The target was Elongin-B from Ecdysozoa.

Target sequence: MDVFLMVRRKKLSIFTDCKDNTSVFELKKIIEGILKVPPENQQLFNKDNILMEDDKSLAEYGLTSIVAKAQCPATVGLAIRMDNGEFEPLEITPLSSPPDLPYVMKSQETNGQEQTS

Starting nanobody, numbered sequentially like the target: QVQLQESGGGLVQAGGSLRLSCAASGNISGLFVMGWYRQAPGKEREFVASIFSGGSTFYADSVKGRFTISRDNAKNTVYLQMNSLKPEDTAVYYCAVRSAILEDDDDEYPYWGQGTQVTVSS

Predicted structure:
């Protein structure tokens, strides 16, 4: 089953789609391909701020196709290991407006908050 | 920034086939979704098909079963195979893409191609 995710760290958003049986480690590898941060330097959190374990599936943390839809991706928190070896605290800066995905499919205007009718 | 180049449009008889291509170039650290819209004269631009980086696809009801979207991530290229074409498919077809990464919420706008004309004669 397809799941659509928005990975959030501070002001950063990363959008991806995968399967609900994708492991947390596999999701970290997707993030590595984008951010060049190896999985051992990542912590991922579900919406309840539960630290997700590498060998578990996304579905085991409530990231299912019912929740994580293309038009309303599920949020996954990301914290990165600092130079001192400790992980930064999880911090997500609220967005000025929610992203409307898939907005490339429905946008009629050049407004970043534009919604299709 | 990302530049898009569509190709493959043209004139075809009803029942025929065309394959559109759209190649993305420039600063491409990751493309989350690539897709096609179309606009006929005097009509609003409408969604045709999309494909996400993980392989998920979506189609407008008017093209389901006739059109197939695919992508080549190594070439940053999206394709639209259009079969069983009808005069109603006549339009300018636009490629659109969205980045996987947003550092600031004001970067949410899609990148658009210039369009390629598809004309289906009866």
């Amino acid at each position: 089953m397809d799941v659509f995710l928005m990975v959030r760290r501070k002001k950063l958003s990363i959008f991806t789609d995968c399967k609900d049986n994708t492991s947390v480690f596999e999701l970290k590898k997707i993030i590595e391909g984008i951010l060049k941060v190896p999985p051992e330097n990542q912590q991922l959190f579900n919406k309840d701020n539960i630290l997700m374990e590498d060998d578990k599936s996304l579905a085991e943390y409530g990231l299912t196709s019912i929740v994580a839809k293309a038009q309303c991706p599920a949020t996954v928190g990301l914290a990165i290991r600092m130079d001192n070896g400790e992980f930064e605290p999880l911090e997500i800066t609220p967005l000025s407006s929610p992203p409307d995905l898939p907005y490339v499919m429905k946008s009629q205007e050049t407004n970043g908050q534009e919604q299709t009718s | 920034q990302v530049q898009l180049q569509e190709s493959g449009g043209g004139l075809v008889q009803a029942g025929g086939s065309l394959r559109l291509s759209c190649a993305a170039s420039g600063n491409i650290s990751g493309l989350f979704v690539m897709g096609w819209y179309r606009q006929a004269p005097g009509k609003e631009r409408e969604f045709v098909a999309s494909i996400f980086s993980g392989g998920s696809t979506f189609y407008a009801d008017s093209v389901k079963g006739r059109f197939t979207i695919s992508r080549d991530n190594a070439k940053n290229t999206v394709y639209l195979q259009m079969n069983s074409l009808k005069p109603e498919d006549t339009a300018v077809y636009y490629c659109a893409v969205r980045s996987a990464i947003l550092e600031d919420d004001d970067d949410e706008y899609p990148y658009w191609g210039q369009g390629t004309q598809v004309t289906v004669s009866s």

Nothing was measured in the lab: every structure and every outcome was computed.

With S56->H, the binder was predicted to hold the target far less avidly. In CDR2, the serine had hydrogen-bonded to the target's D2 and D17 and rested against its F4. Histidine kept D2 and F4 but lost D17, and the pose shifted. Probably only a small side chain could fit between the two aspartates and serve both.

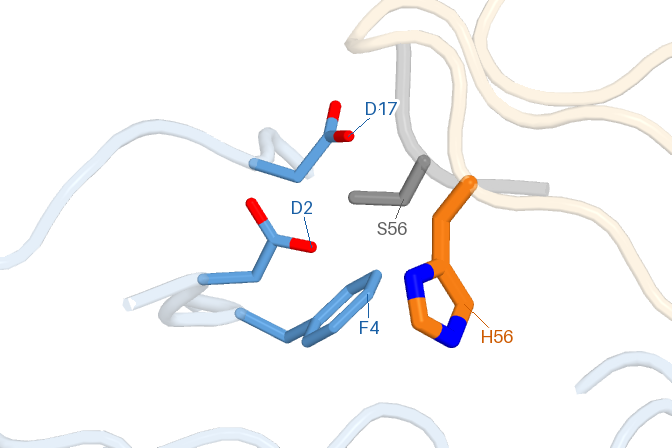
S56->H near the target's D2, F4 and D17, with the old side chain gray, the new one orange and target residues blue. Only one of the repeated predictions is pictured each time, with dashes for its possible hydrogen bonds; the discussion ignores those that don't recur across predictions.

The starting design, still the incumbent, was next altered by F32->Q/S56->K. Its predicted grip loosened greatly, and no reliable pose emerged. The pair removed both the serine's hydrogen bonds and a CDR1 ring that had lain against the target's F15 and T16, so either replacement could have been responsible.

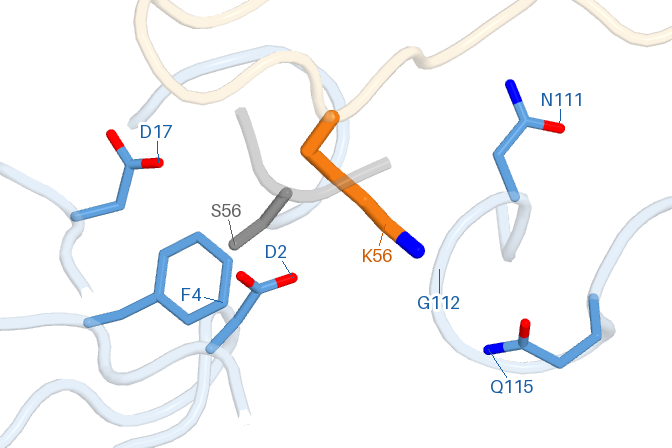
S56->K with the target's D2, F4 and D17.

For V33->I, the predicted outcome was essentially no change in affinity. This CDR1 valine had only grazed the target's V104, and isoleucine found no lasting contact, so there was apparently little to lose.

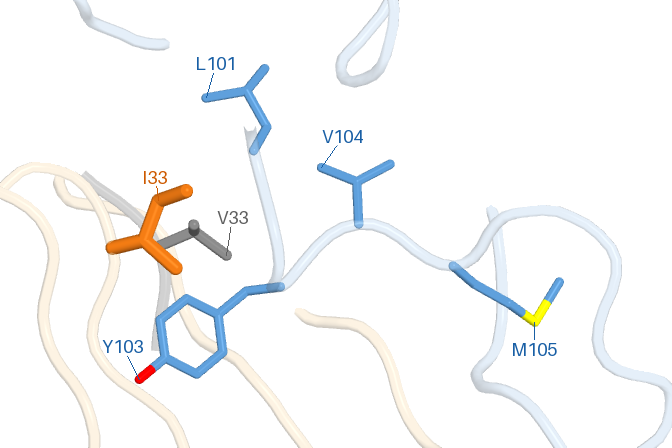
V33->I with the target's L101, Y103, V104 and M105.

Swapping in F32->L/A100->Y gave a far weaker binder in the prediction, with no dependable pose. Besides changing the CDR1 ring, this design put a bulky side chain on CDR3 where the backbone had hydrogen-bonded to that of the target's F15. Such pairing needs a close approach, which tyrosine may have obstructed, though the two effects could not be separated.

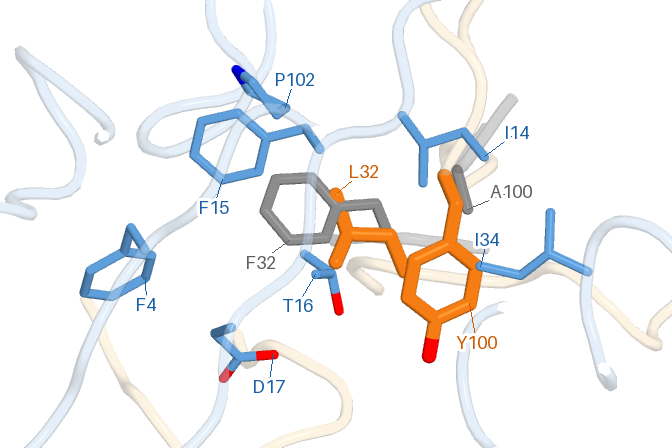
F32->L/A100->Y around the target's F15, T16, D17 and I34.

With G54->L/A96->L, the binder was expected to bind less avidly. In CDR2, L54 retained the glycine's backbone hydrogen bond to the target's D17 and added packing on D17 and C18. Position 96, at the base of CDR3, made no stable contact before or after. The contacts did not explain the loss.

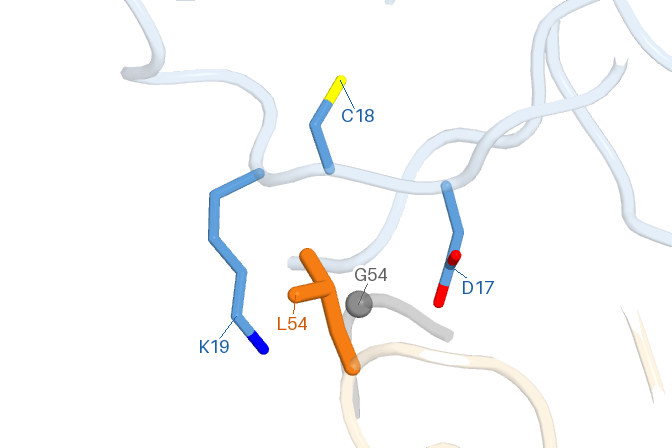
G54->L with the target's D17, C18 and K19.

The incumbent was then altered by G54->N alone. Its computed grip loosened sharply, and the binder could not be placed with confidence. Since both designs lacking this glycine suffered, the loop may have needed its compactness or backbone freedom to wrap around the target's D17.

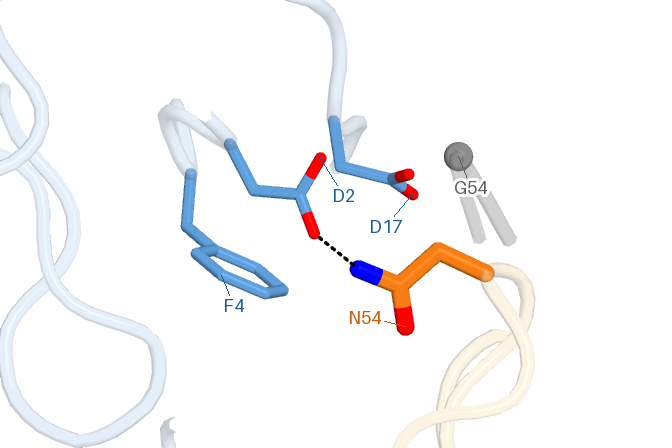
G54->N with the target's D2, F4 and D17.

For A96->F, the forecast was roughly unchanged affinity. The ring reached the target's Y103, which alanine had not, and the pose shifted, but the added contact brought no clear benefit. That tolerance of bulk also hinted that G54->L had been the costly half of the earlier pair.

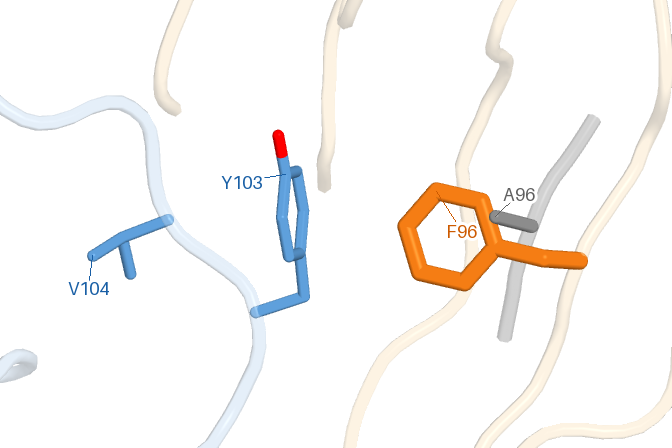
A96->F with the target's Y103 and V104.

Swapping in E108->V produced a weaker binder in the model. Glutamate and valine both leaned on the target's P99 from CDR3, although the pose moved. A more hydrophobic neighbor for the proline did not help, and the contacts gave no clear reason.

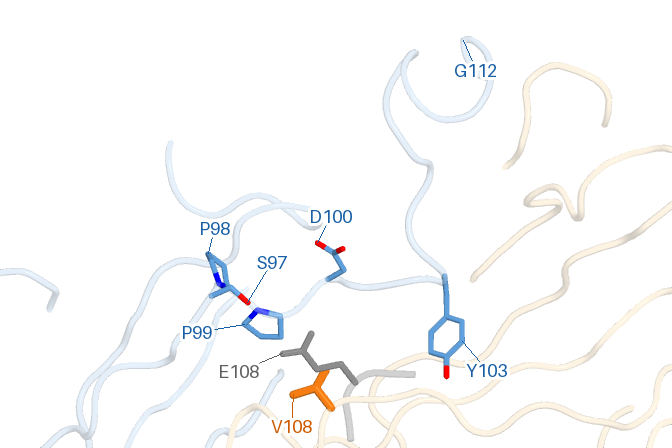
E108->V near the target's P98, P99 and D100.

With D105->N, the binder was predicted to bind less avidly. The CDR3 aspartate had no stable partner, whereas asparagine hydrogen-bonded to the backbone of the target's S97. The new bond could not account for a decline; perhaps the negative charge had mattered to the loop's shape.

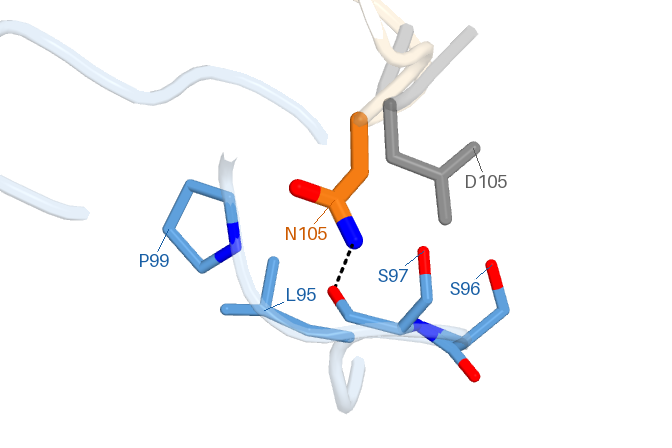
D105->N with the target's L95, S96, S97 and P99.

The binder was altered by A100->F, and its modelled grip loosened. Phenylalanine preserved the backbone pairing with the target's F15 and reached its I34. But the binder shifted, and in CDR2, F52 lost its packing on the target's D17 while S53 and S56 lost backbone hydrogen bonds to it. Bulk here seemed to pry CDR2 from its anchor, consistent with the earlier tyrosine design.

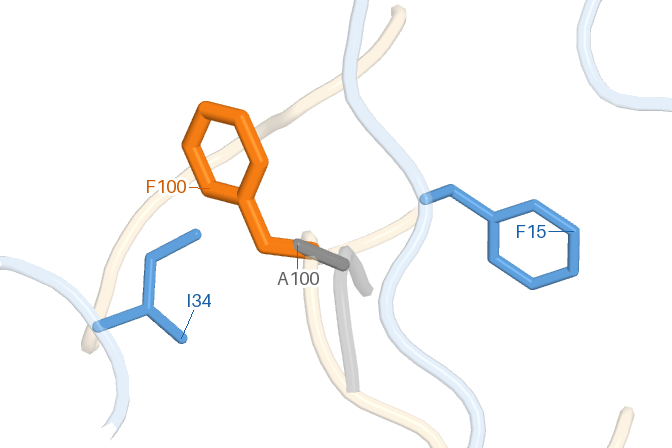
A100->F with the target's F15 and I34.

For F52->W/S56->K, the predicted outcome was a large loss of affinity, without a trustworthy pose. F52 had rested on the target's F4 and D17, both also contacted by S56. Enlarging the two may have crowded this patch. Lysine might seem a natural partner for aspartates, yet both designs carrying K56 fared badly.

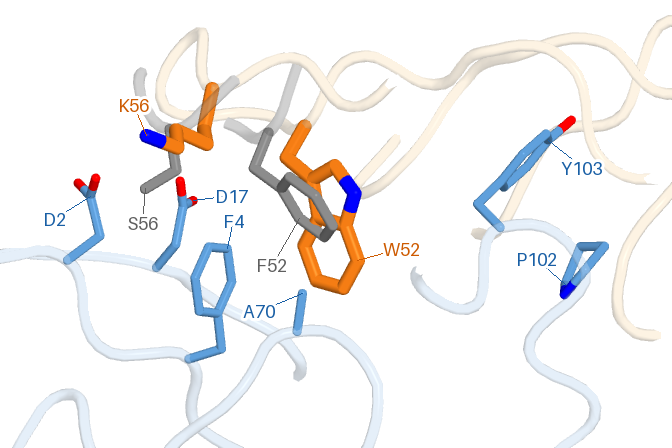
F52->W/S56->K around the target's D2, F4, D17 and A70.

Swapping in S53->Y/D105->L left the binder weaker by prediction. In CDR2, S53 had hydrogen-bonded to the target's D17 through both side chain and backbone, whereas tyrosine hardly reached it. Leucine found the target's S13, L95 and P99, but that packing did not make up for whatever the pair had cost.

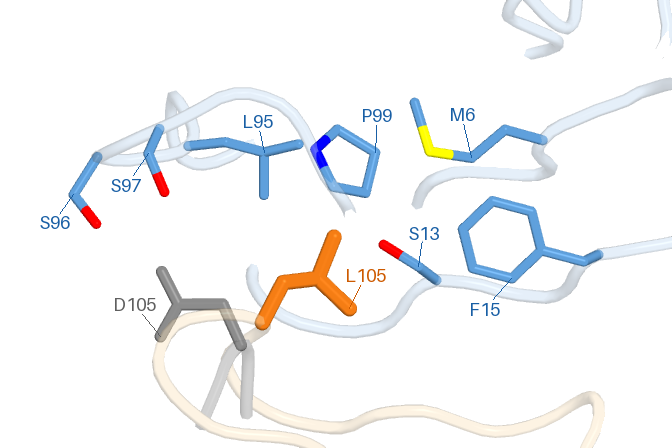
D105->L with the target's S13, L95 and P99.

With F32->D, the binder was expected to hold the target less avidly. Packing on the target's F15 and T16 gave way to a negative charge near its D17, and the binder's S53 lost a hydrogen bond to that residue. Lost nonpolar surface and charge repulsion probably both contributed.

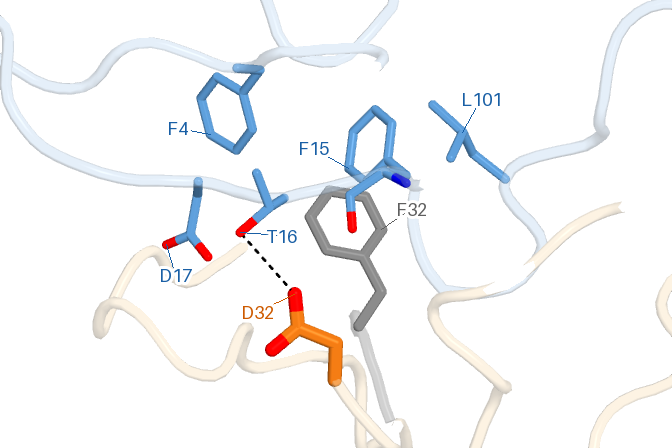
F32->D with the target's F15, T16 and D17.

The incumbent was altered by F52->L/R98->D, and its predicted grip slackened. Leucine still touched the target's F4 and D17, but aspartate gave up the CDR3 arginine's packing on the target's Y103. As the pose shifted, the binder's S53 lost both bonds to D17. Neither replacement could be blamed alone.

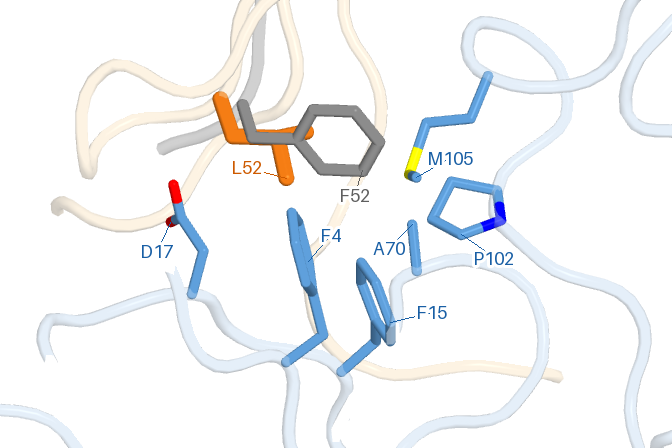
F52->L with the target's F4, F15 and D17.

For S53->R/R98->A, the computed outcome was about the same affinity. R53 traded the hydrogen bonds with the target's D17 for packing on its I34, while A98 had no lasting partner. Neither original side chain appeared indispensable, although one replacement might have offset the other.

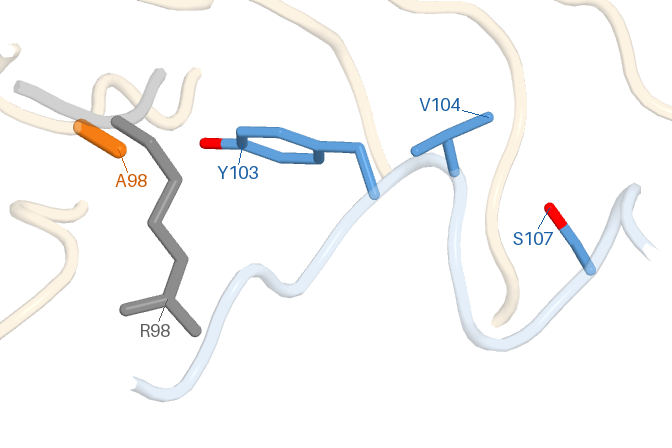
R98->A with the target's Y103, V104 and S107.

Swapping in E108->S/P110->L yielded a weaker predicted binder. Serine lost touch with the target's P99, while leucine, replacing a CDR3 proline with no stable contact, reached its Y103. Both designs without E108 had now declined, though removing a rigid proline might also have unsettled the loop.

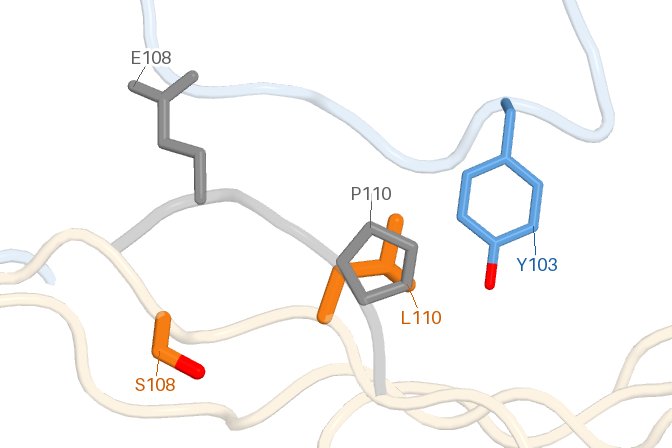
E108->S/P110->L near the target's Y103, with the old binder laid onto the new pose.

With R98->M, the binder was predicted to bind more avidly, and this design became the incumbent. Where arginine had lain against the target's Y103, methionine settled on its F15 and L101. In the shifted pose, the binder's I101 reached the target's L12 and its Y109 reached P99, although its E44 came near the target's like-charged E109. A flexible, uncharged chain probably suited the nonpolar patch, which alanine and aspartate had been too short or too polar to exploit.

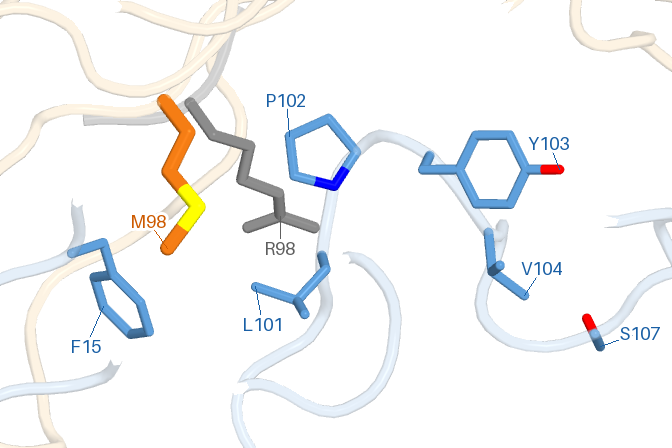
R98->M with the target's F15, L101 and Y103.

The new incumbent, keeping M98, was altered by V33->M/F58->K. Its predicted grip tightened, and both replacements were retained. M33 reached the target's P102 and V104, perhaps because it was longer than valine or isoleucine. In CDR2, K58 kept the phenylalanine's contact with the target's F4 but not with A70. As the pose moved, the binder's F32 and G55 engaged the target's D17, and its framework F47 met V104. The binder's Y37 left the target's M105, and the unfavorable glutamate pairing disappeared. Neither replacement was tested alone, so the credit belonged to the pair.

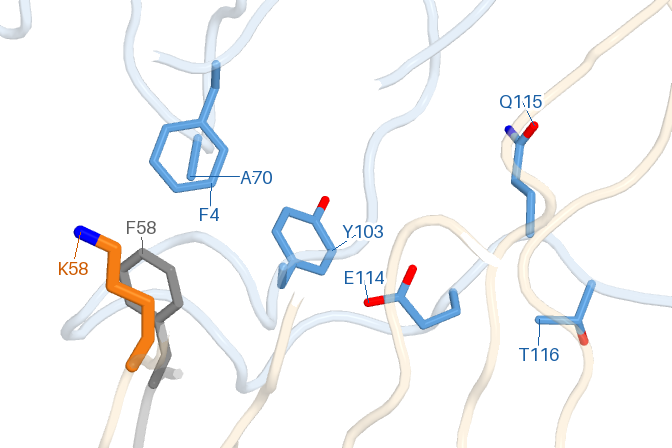
F58->K with the target's F4, A70 and Y103.

The best design overall carried V33->M/F58->K/R98->M. It had a confidently modelled interface and was predicted to bind far better than the start.

Final sequence: QVQLQESGGGLVQAGGSLRLSCAASGNISGLFMMGWYRQAPGKEREFVASIFSGGSTKYADSVKGRFTISRDNAKNTVYLQMNSLKPEDTAVYYCAVMSAILEDDDDEYPYWGQGTQVTVSS

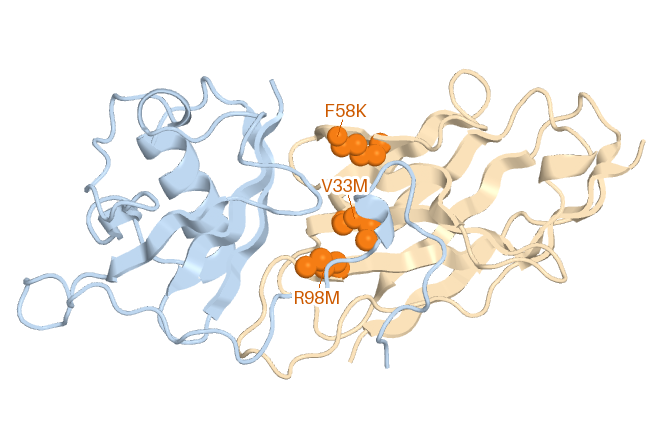
The final complex, with the target pale blue, the binder pale orange and the side chains that differ from the start as orange spheres.

What the predictions favored, first, was a compact CDR2 around the target's D17, with hydrogen bonds from binder positions 53 to 56. Glycine at 54 and serine at 56, which also bound the target's D2, looked most important, while 53 appeared more negotiable. Phenylalanines at binder positions 32 and 52 covered the target's F4, F15 and D17.

Second, they favored CDR3 backbone pairing, from a small A100 to the target's F15 and from L102 to its S13, with the binder's acidic D105 and E108 left in place. Third, they favored flexible nonpolar reach toward the target's F15 and its L101 to V104 stretch, supplied by methionine at binder position 98 and, in company with K58, at 33.

The predictions argued against larger side chains at binder positions 54, 56 and 100, and against a negative charge at 32. An extra contact was seldom enough by itself, and both designs that advanced added nonpolar packing while keeping the hold on the target's D17.